Minibinder variants against a clostridial Arc-like protein

The target is an Arc-like DNA binding domain-containing protein from Clostridia.

Target sequence: MYYNEKRKAITAKYVKTHLDDIKIRVPKGEREKLKAVAAEMGMSMNQMFIKAVEEYIEKNYKPEAENKID

Starting binder: SEEEVVVSLDELMRSPEMQEVVARILRRNGLDPDDEEDMERMGRFLQRHQPALKRHVAATILAARRRAGGAAASQ

The two are predicted to dock like this:
């Protein structure tokens, strides 16, 4: 709990300064279908998004490449 | 007509679940999620990769929609 609070603050600072919302256009009614799919998998749509972000980071994050001077 | 599904990265990154995911990935790479430089590096990665990240999330959503709809048209 205490450990998570410090990490949460650091992460929120960098997200707000570096990331925009992701806006995805779908045919009308598709949001409800996505909610239903998530519910069948036992998760929220938000948890589906978290999994997608996790997969991307795991595949592509190379910390040495991000270590260069600005 | 269309509607918009919005992924709020601010809400995602503040969630405890996402923070544990990031922490796990950093540790797997020999880094420390409590180190400001390591988290700053993660932030730069996310900013630099925003277009590809957005495409990946969209593709994941479309794949989930196809599973639910079976046949599916467009895109």
């Amino acid at each position: 709990m205490y450990y998570n609070e410090k990490r949460k603050a650091i992460t929120a600072k960098y997200v707000k300064t570096h990331l925009d919302d992701i806006k995805i256009r779908v045919p009308k009614g598709e949001r409800e279908k996505l909610k239903a799919v998530a519910a069948e998998m036992g998760m929220s749509m938000n948890q589906m998004f978290i999994k997608a972000v996790e997969e991307y980071i795991e595949k592509n994050y190379k910390p040495e490449a991000e270590n260069k001077i600005d | 007509s269309e509607e918009e599904v919005v992924v709020s990265l601010d809400e995602l990154m503040r969630s405890p679940e996402m923070q544990e995911v990031v922490a796990r990935i950093l540790r797997r790479n020999g880094l420390d999620p409590d180190d400001e430089e390591d988290m700053e590096r993660m932030g730069r990665f996310l900013q630099r990769h925003q277009p590809a990240l957005k495409r990946h999330v969209a593709a994941t959503i479309l794949a989930a929609r196809r599973r639910a709809g079976g046949a599916a048209a467009s895109q």

All structures and outcomes here come from computed predictions, and none has been measured.

1. The first variant combines V5I, K54R and I61M. Binder Val5, on the strand, pairs its backbone with target Ile24 and touches Arg31; on helix 3, Lys54 meets target Ile22, and Ile61 meets target Leu34 and Phe49. The variant is predicted to bind better and becomes the incumbent. Ile5 keeps the pairing and adds target Val26 and Met45, Met61 adds target Met48, and Arg54 keeps the same partner. Fuller hydrophobic packing probably helps, though no mutation is isolated.

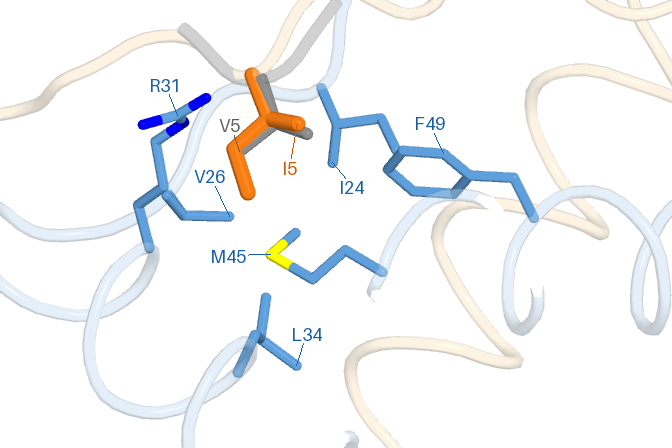
V5I near target Ile24, Val26, Arg31 and Met45, with the old side chain gray, the new one orange and target residues blue. Only one of the repeated predictions is pictured each time, with dashes for its possible hydrogen bonds; only those that persist from model to model count as bonds in the text.

2. Next come E2A and G43S. Glu2 on the binder's strand lies against target Val26, and Gly43 in helix 3 grazes target Tyr14. Predicted affinity is essentially unchanged, so the incumbent stays. Ala2 makes only glancing contacts while Ser43 settles against Tyr14, so a small loss and a small gain may cancel.

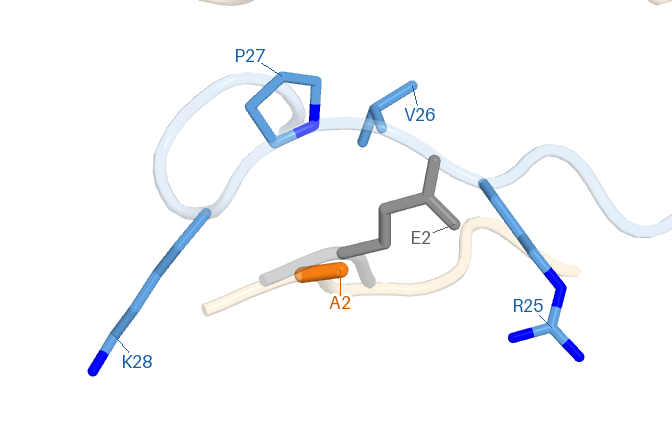
E2A beside target Arg25, Val26, Pro27 and Lys28.

3. R41M, F45I and A58G all fall in helix 3. Arg41 touches target Glu66 and hydrogen-bonds to Asn67, Phe45 nestles among target Tyr56, Ile57, Asn60, Tyr61 and Glu66, and Ala58 meets target Ile24. The modeled complex suggests looser binding than the incumbent's. Met41 shifts to target Pro63, Ile45 retains only Tyr61 and Glu66, and Gly58 hardly reaches Ile24. Losing the ring's broad contact is a plausible cause, but all three mutations give something up.

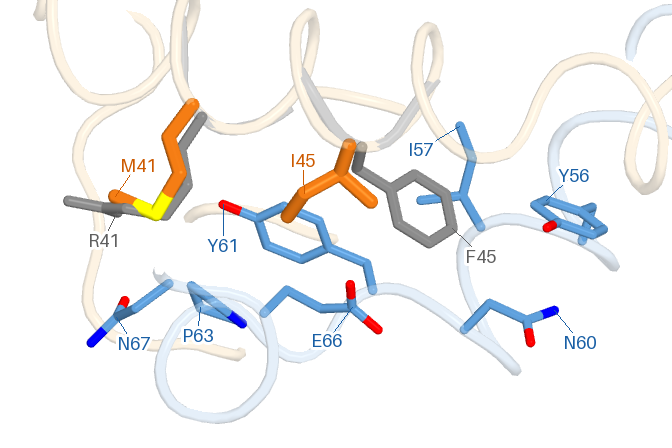
F45I and R41M with target Tyr56, Tyr61, Pro63, Glu66 and Asn67.

4. E17R and A23L alter helix 2, where Glu17 rests on target Ile50 and Ala23 skims target Arg7. This variant is predicted to bind worse. Arg17 still meets Ile50, Leu23 finds no lasting partner, and binder Leu26 loses target Tyr61. The charge reversal could matter, but the local contacts offer no clear explanation.

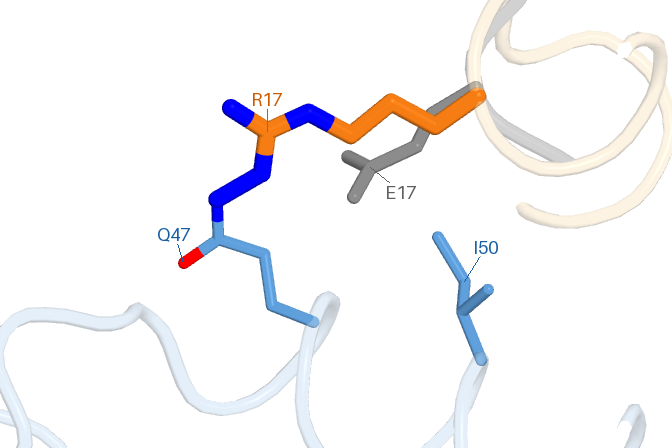
E17R beside target Gln47 and Ile50.

5. M13Q is combined with F45A and A58G. Met13 in helix 1 touches target Tyr14 and Leu19, Phe45 spans the target patch around Tyr56 and Tyr61, and Ala58 meets target Ile24. Predicted affinity is greatly reduced. Gln13 turns to target Ala12 and Val15, hydrogen-bonding to the former's backbone; Ala45 loses target Tyr56, Ile57 and Asn60; and Gly58 again nearly lets go. Stripping nonpolar surface from several sites probably costs more than the hydrogen bond returns, and glycine may also weaken the helix.

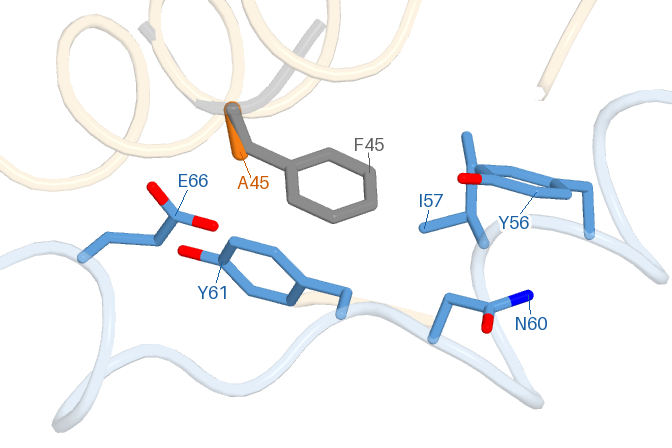
F45A among target Tyr56, Ile57, Asn60, Tyr61 and Glu66.

6. A23I and D34E face the target's N-terminal end. Binder Ala23 brushes target Arg7, while Asp34, in a loop, forms a salt bridge with that arginine and touches target Lys6. The model suggests no real change in binding, and the incumbent is kept. Neither new side chain holds a contact, but binder Asp10 gains hydrogen bonds to target Thr17 and Leu19. The salt bridge seems either dispensable or compensated.

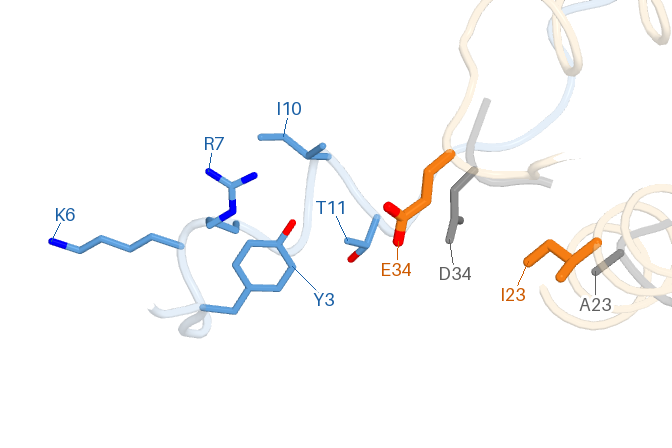
D34E and A23I near target Lys6, Arg7 and Ile10.

7. F45D and V57I return to helix 3, replacing the ring that lies by target Tyr56 and Tyr61 and the valine that touches target Ile22 and Ala52. The variant is expected to bind worse. Asp45 keeps only Tyr61, while the new isoleucine meets target Ile24, Phe49 and Val53. A short carboxylate probably suits the ring's site poorly, since it is largely hydrophobic and borders target Glu66.

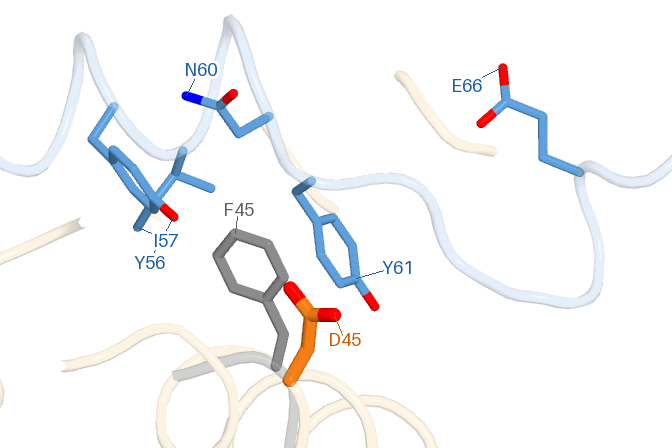
F45D with target Tyr56, Ile57, Tyr61 and Glu66.

8. L12F and E40L follow. Leu12 in helix 1 sits against target Phe49 and Ile50, and Glu40 in helix 3 forms a salt bridge with target Lys13. Computed affinity is reduced. Phe12 adds target Asn46, while Leu40 trades the salt bridge for contact with target Tyr14. Either crowding by the ring or the lost charge pair could be responsible.

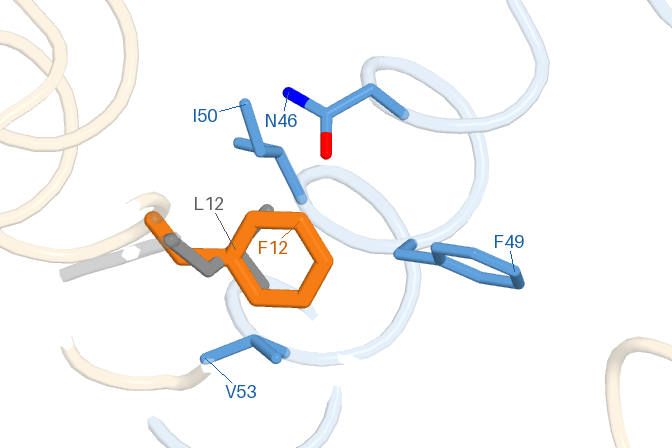
L12F near target Asn46, Phe49 and Ile50.

9. F45V and V57M revisit binder Phe45, on the target's Tyr56 and Tyr61 patch, and binder Val57, against target Ile22 and Ala52. The modeled complex points to weaker binding. Val45 reaches only Tyr61, Met57 lies against target Ile22, Phe49 and Val53, and binder Arg41 loses target Asn67. Every smaller residue at binder position 45 accompanies a loss, suggesting that hydrophobicity without the ring's reach is insufficient, although none is tested alone.

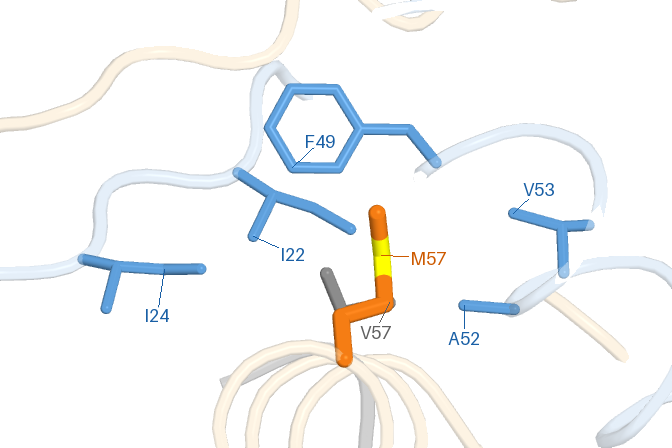
V57M among target Ile22, Phe49, Ala52 and Val53.

10. V7Y, S8T and L12Y run from the strand into helix 1. Val7 pairs with the backbone of target Ile22 and touches Phe49, Ser8 grazes target Asp21, and Leu12 meets target Phe49 and Ile50. This variant is predicted to bind worse. Tyr7 preserves the pairing, Thr8 remains peripheral, and Tyr12 adds a hydrogen bond to target Asn46. Both tyrosines lean on Phe49, where there may be too little room for them.

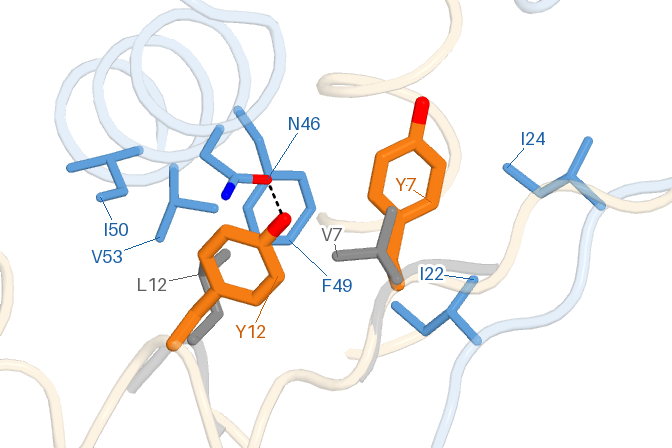
V7Y and L12Y with target Ile22, Ile24, Asn46 and Phe49.

11. L12F now comes with R44I and L46F. Leu12 contacts target Phe49 and Ile50; in helix 3, Arg44 skims target Glu66 and Leu46 touches target Tyr14, Leu19 and Ile57. Predicted affinity falls. Both new rings reach target Val53, Ile44 only brushes Tyr14, and binder positions 13, 39 and 46 all lose their hold on that tyrosine. Added bulk may disturb neighboring packing, consistent with the other aromatics tried at position 12.

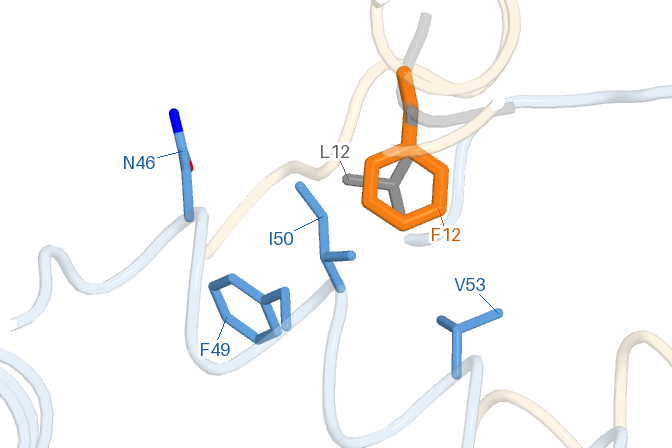
L12F beside target Phe49, Ile50 and Val53.

12. L31F and L53W enlarge two binder leucines: Leu31, in a loop against target Pro63, and Leu53, in helix 3 against target Val53 and Tyr56. The model suggests looser binding. Both rings keep those partners and Trp53 adds target Ile22, but binder Val6 and Leu12 lose target Asp21 and Phe49, respectively. The tryptophan may be displacing its neighbors.

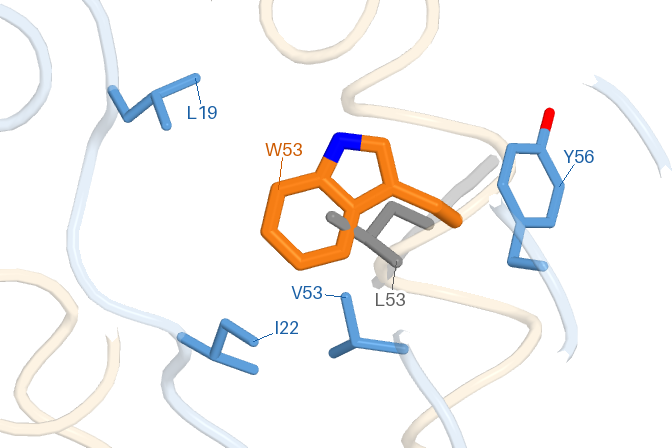
L53W among target Leu19, Ile22, Val53 and Tyr56.

13. L46V and Q50E lie a turn apart on helix 3. Leu46 touches target Tyr14, Leu19 and Ile57, while Gln50 touches Leu19 and hydrogen-bonds to the backbone of target Asp20. The variant is predicted to bind better and becomes the incumbent. Val46 retains only Leu19, and Glu50 keeps the glutamine's contacts despite the nearby negative charge of Asp20. Neither obviously explains the gain, which may instead come from binder Asp10 settling against target His18 and hydrogen-bonding to the Leu19 backbone.

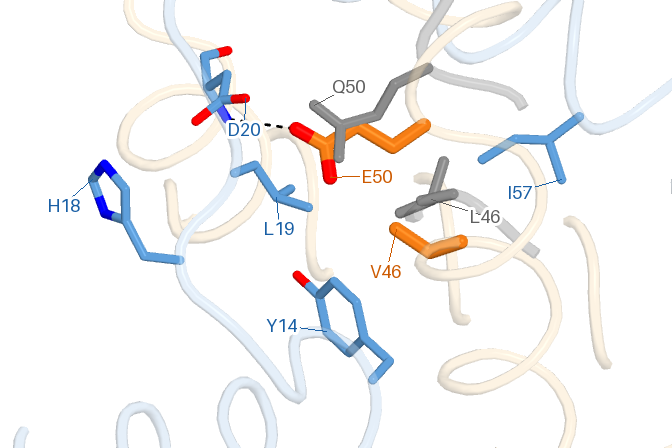
Q50E and L46V near target Tyr14, Leu19, Asp20 and Ile57.

14. E3L and R48E change two charged binder residues. Glu3 pairs with target Val26 through its backbone, touches Lys28, and hydrogen-bonds to the target backbone at Gly29, Glu30 and Arg31; Arg48 in helix 3 forms a salt bridge with target Glu66. Expected affinity is reduced. Leu3 touches only target Arg25, the strand pairing slips by a residue, and Glu48 has no stable partner. Glu3 probably caps the start of a target helix, which leucine cannot do, though the lost salt bridge may also count.

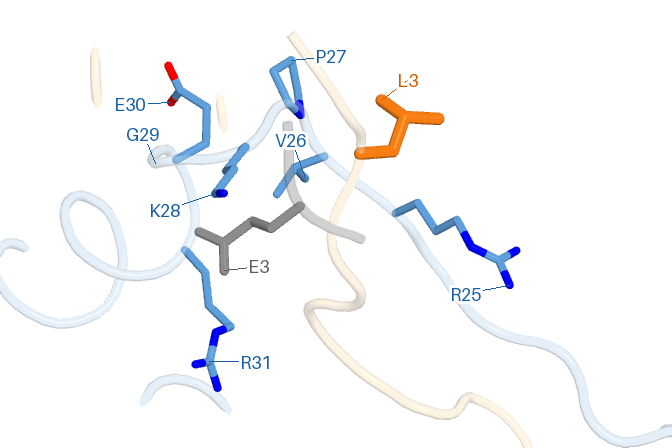
E3L along target Arg25 through Arg31.

15. M39L and H56R both sit on helix 3. Met39 touches target Tyr14, and His56 lies against target Ala52 and Tyr56, hydrogen-bonding to the alanine's backbone. The modeled complex suggests tighter binding, making this the incumbent. Leu39 moves to target Ile10 and Lys13, while Arg56 keeps both neighbors and exchanges the hydrogen bond for a salt bridge with target Glu55. That charge pair is an attractive explanation, but binder Pro16 and Gln19 also gain contact with target Arg7.

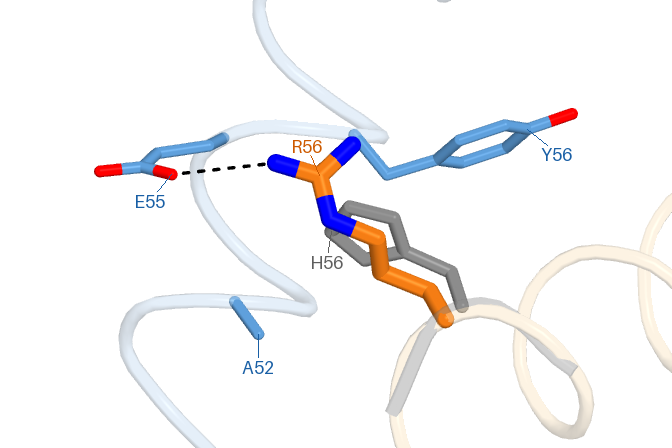
H56R with target Ala52, Glu55 and Tyr56.

16. Q47R is paired with the reversion M61I. On helix 3, Gln47 grazes target Lys16 and Thr17, and Met61 now rests on target Ile24 and Phe49. The variant is predicted to bind about as well as the incumbent, which stays. Arg47 remains marginal and Ile61 keeps the same partners, so that site appears to accept either hydrophobic residue.

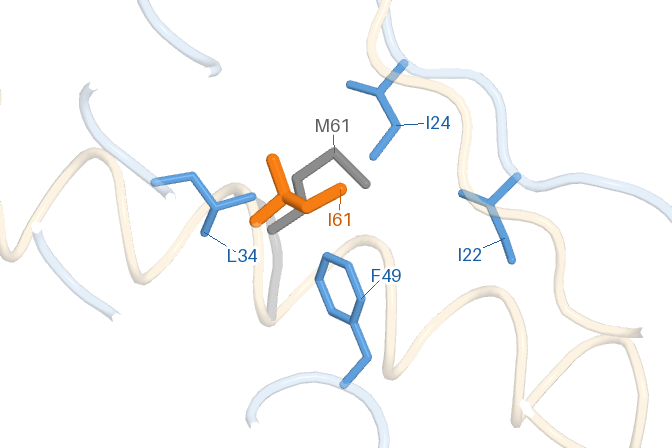
M61I among target Ile22, Ile24, Leu34 and Phe49.

17. E36P accompanies M61I. Glu36, near the start of helix 3, touches target Lys13, and Met61 meets target Ile24 and Phe49. Computed affinity is about the same, and neither mutation is kept. Both replacements preserve those contacts. Proline is probably tolerated because the first turn of a helix does not need its backbone NH.

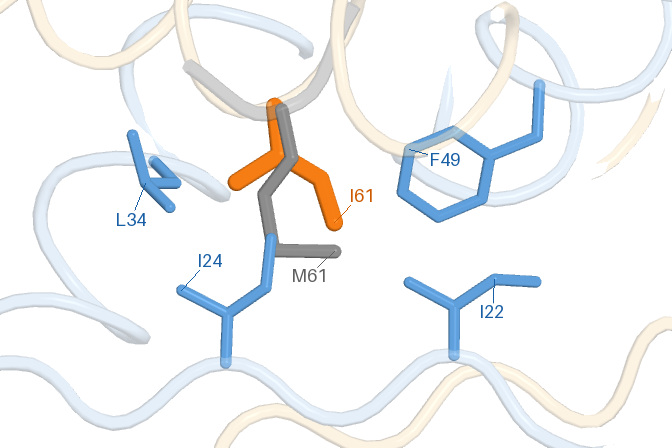
M61I beside target Ile24 and Phe49.

18. E36P and Q47R are combined, replacing the glutamate against target Lys13 and the glutamine that skims target Lys16 and Thr17. The model suggests essentially unchanged binding, so the incumbent stands. Pro36 has no persistent contact here and Arg47 just brushes Thr17, implying that both positions contribute little.

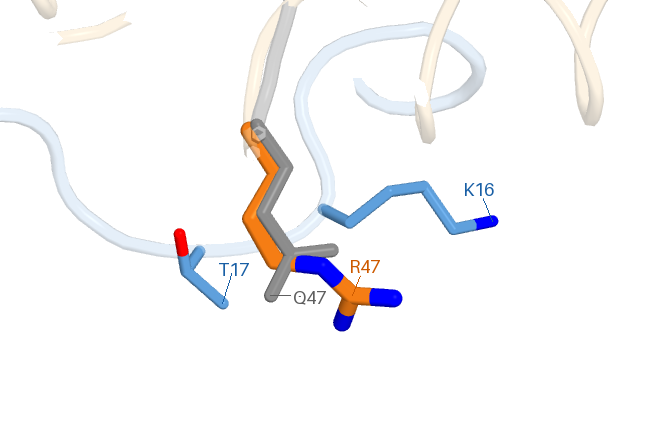
Q47R near target Lys16 and Thr17.

The best design is variant 15, which carries V5I, M39L, L46V, Q50E, K54R, H56R and I61M. Its interface is modeled with confidence, and it is predicted to bind far better than the start.

Final binder: SEEEIVVSLDELMRSPEMQEVVARILRRNGLDPDDEEDLERMGRFVQRHEPALRRRVAATMLAARRRAGGAAASQ

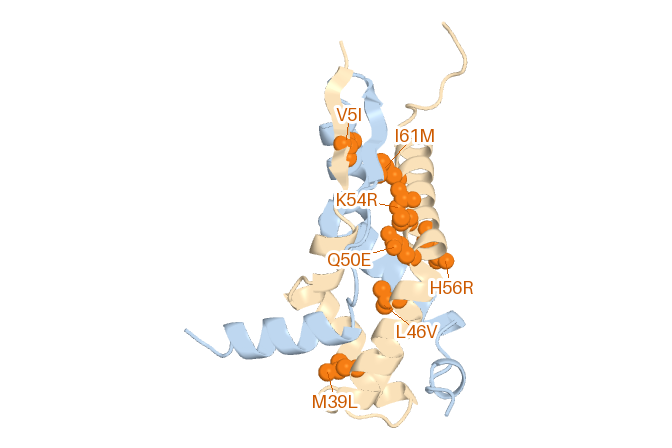
The final complex, with the target pale blue, the binder pale orange and side chains that differ from the start as orange spheres.

The predictions favor a binder that pairs a strand with target Ile22 to Val26 and lays helices over the adjoining hydrophobic surface. On the binder's strand, they favor Glu3 for its hydrogen bonds to the target backbone, and branched aliphatic residues at positions 5 and 7. In the helices, they favor Leu12 against target Phe49 and Ile50, Met13 and a compact Val46 against target Leu19, and especially Phe45 across target Tyr56, Ile57 and Tyr61. Binder position 61 takes methionine or isoleucine. Binder Arg48 and Arg56 complement target Glu66 and Glu55, while Leu39, Glu50 and Arg54 belong to favored combinations without being shown to help alone.

The predictions disfavor variants that shrink binder Phe45, put aromatics at binder positions 7, 12, 46 or 53, place glycine at 58, or replace Glu3 and Arg48 together. Since mutations always come in groups, the best-supported preferences are the recurring ones: a broad aromatic ring at 45 and a moderate aliphatic side chain at 12.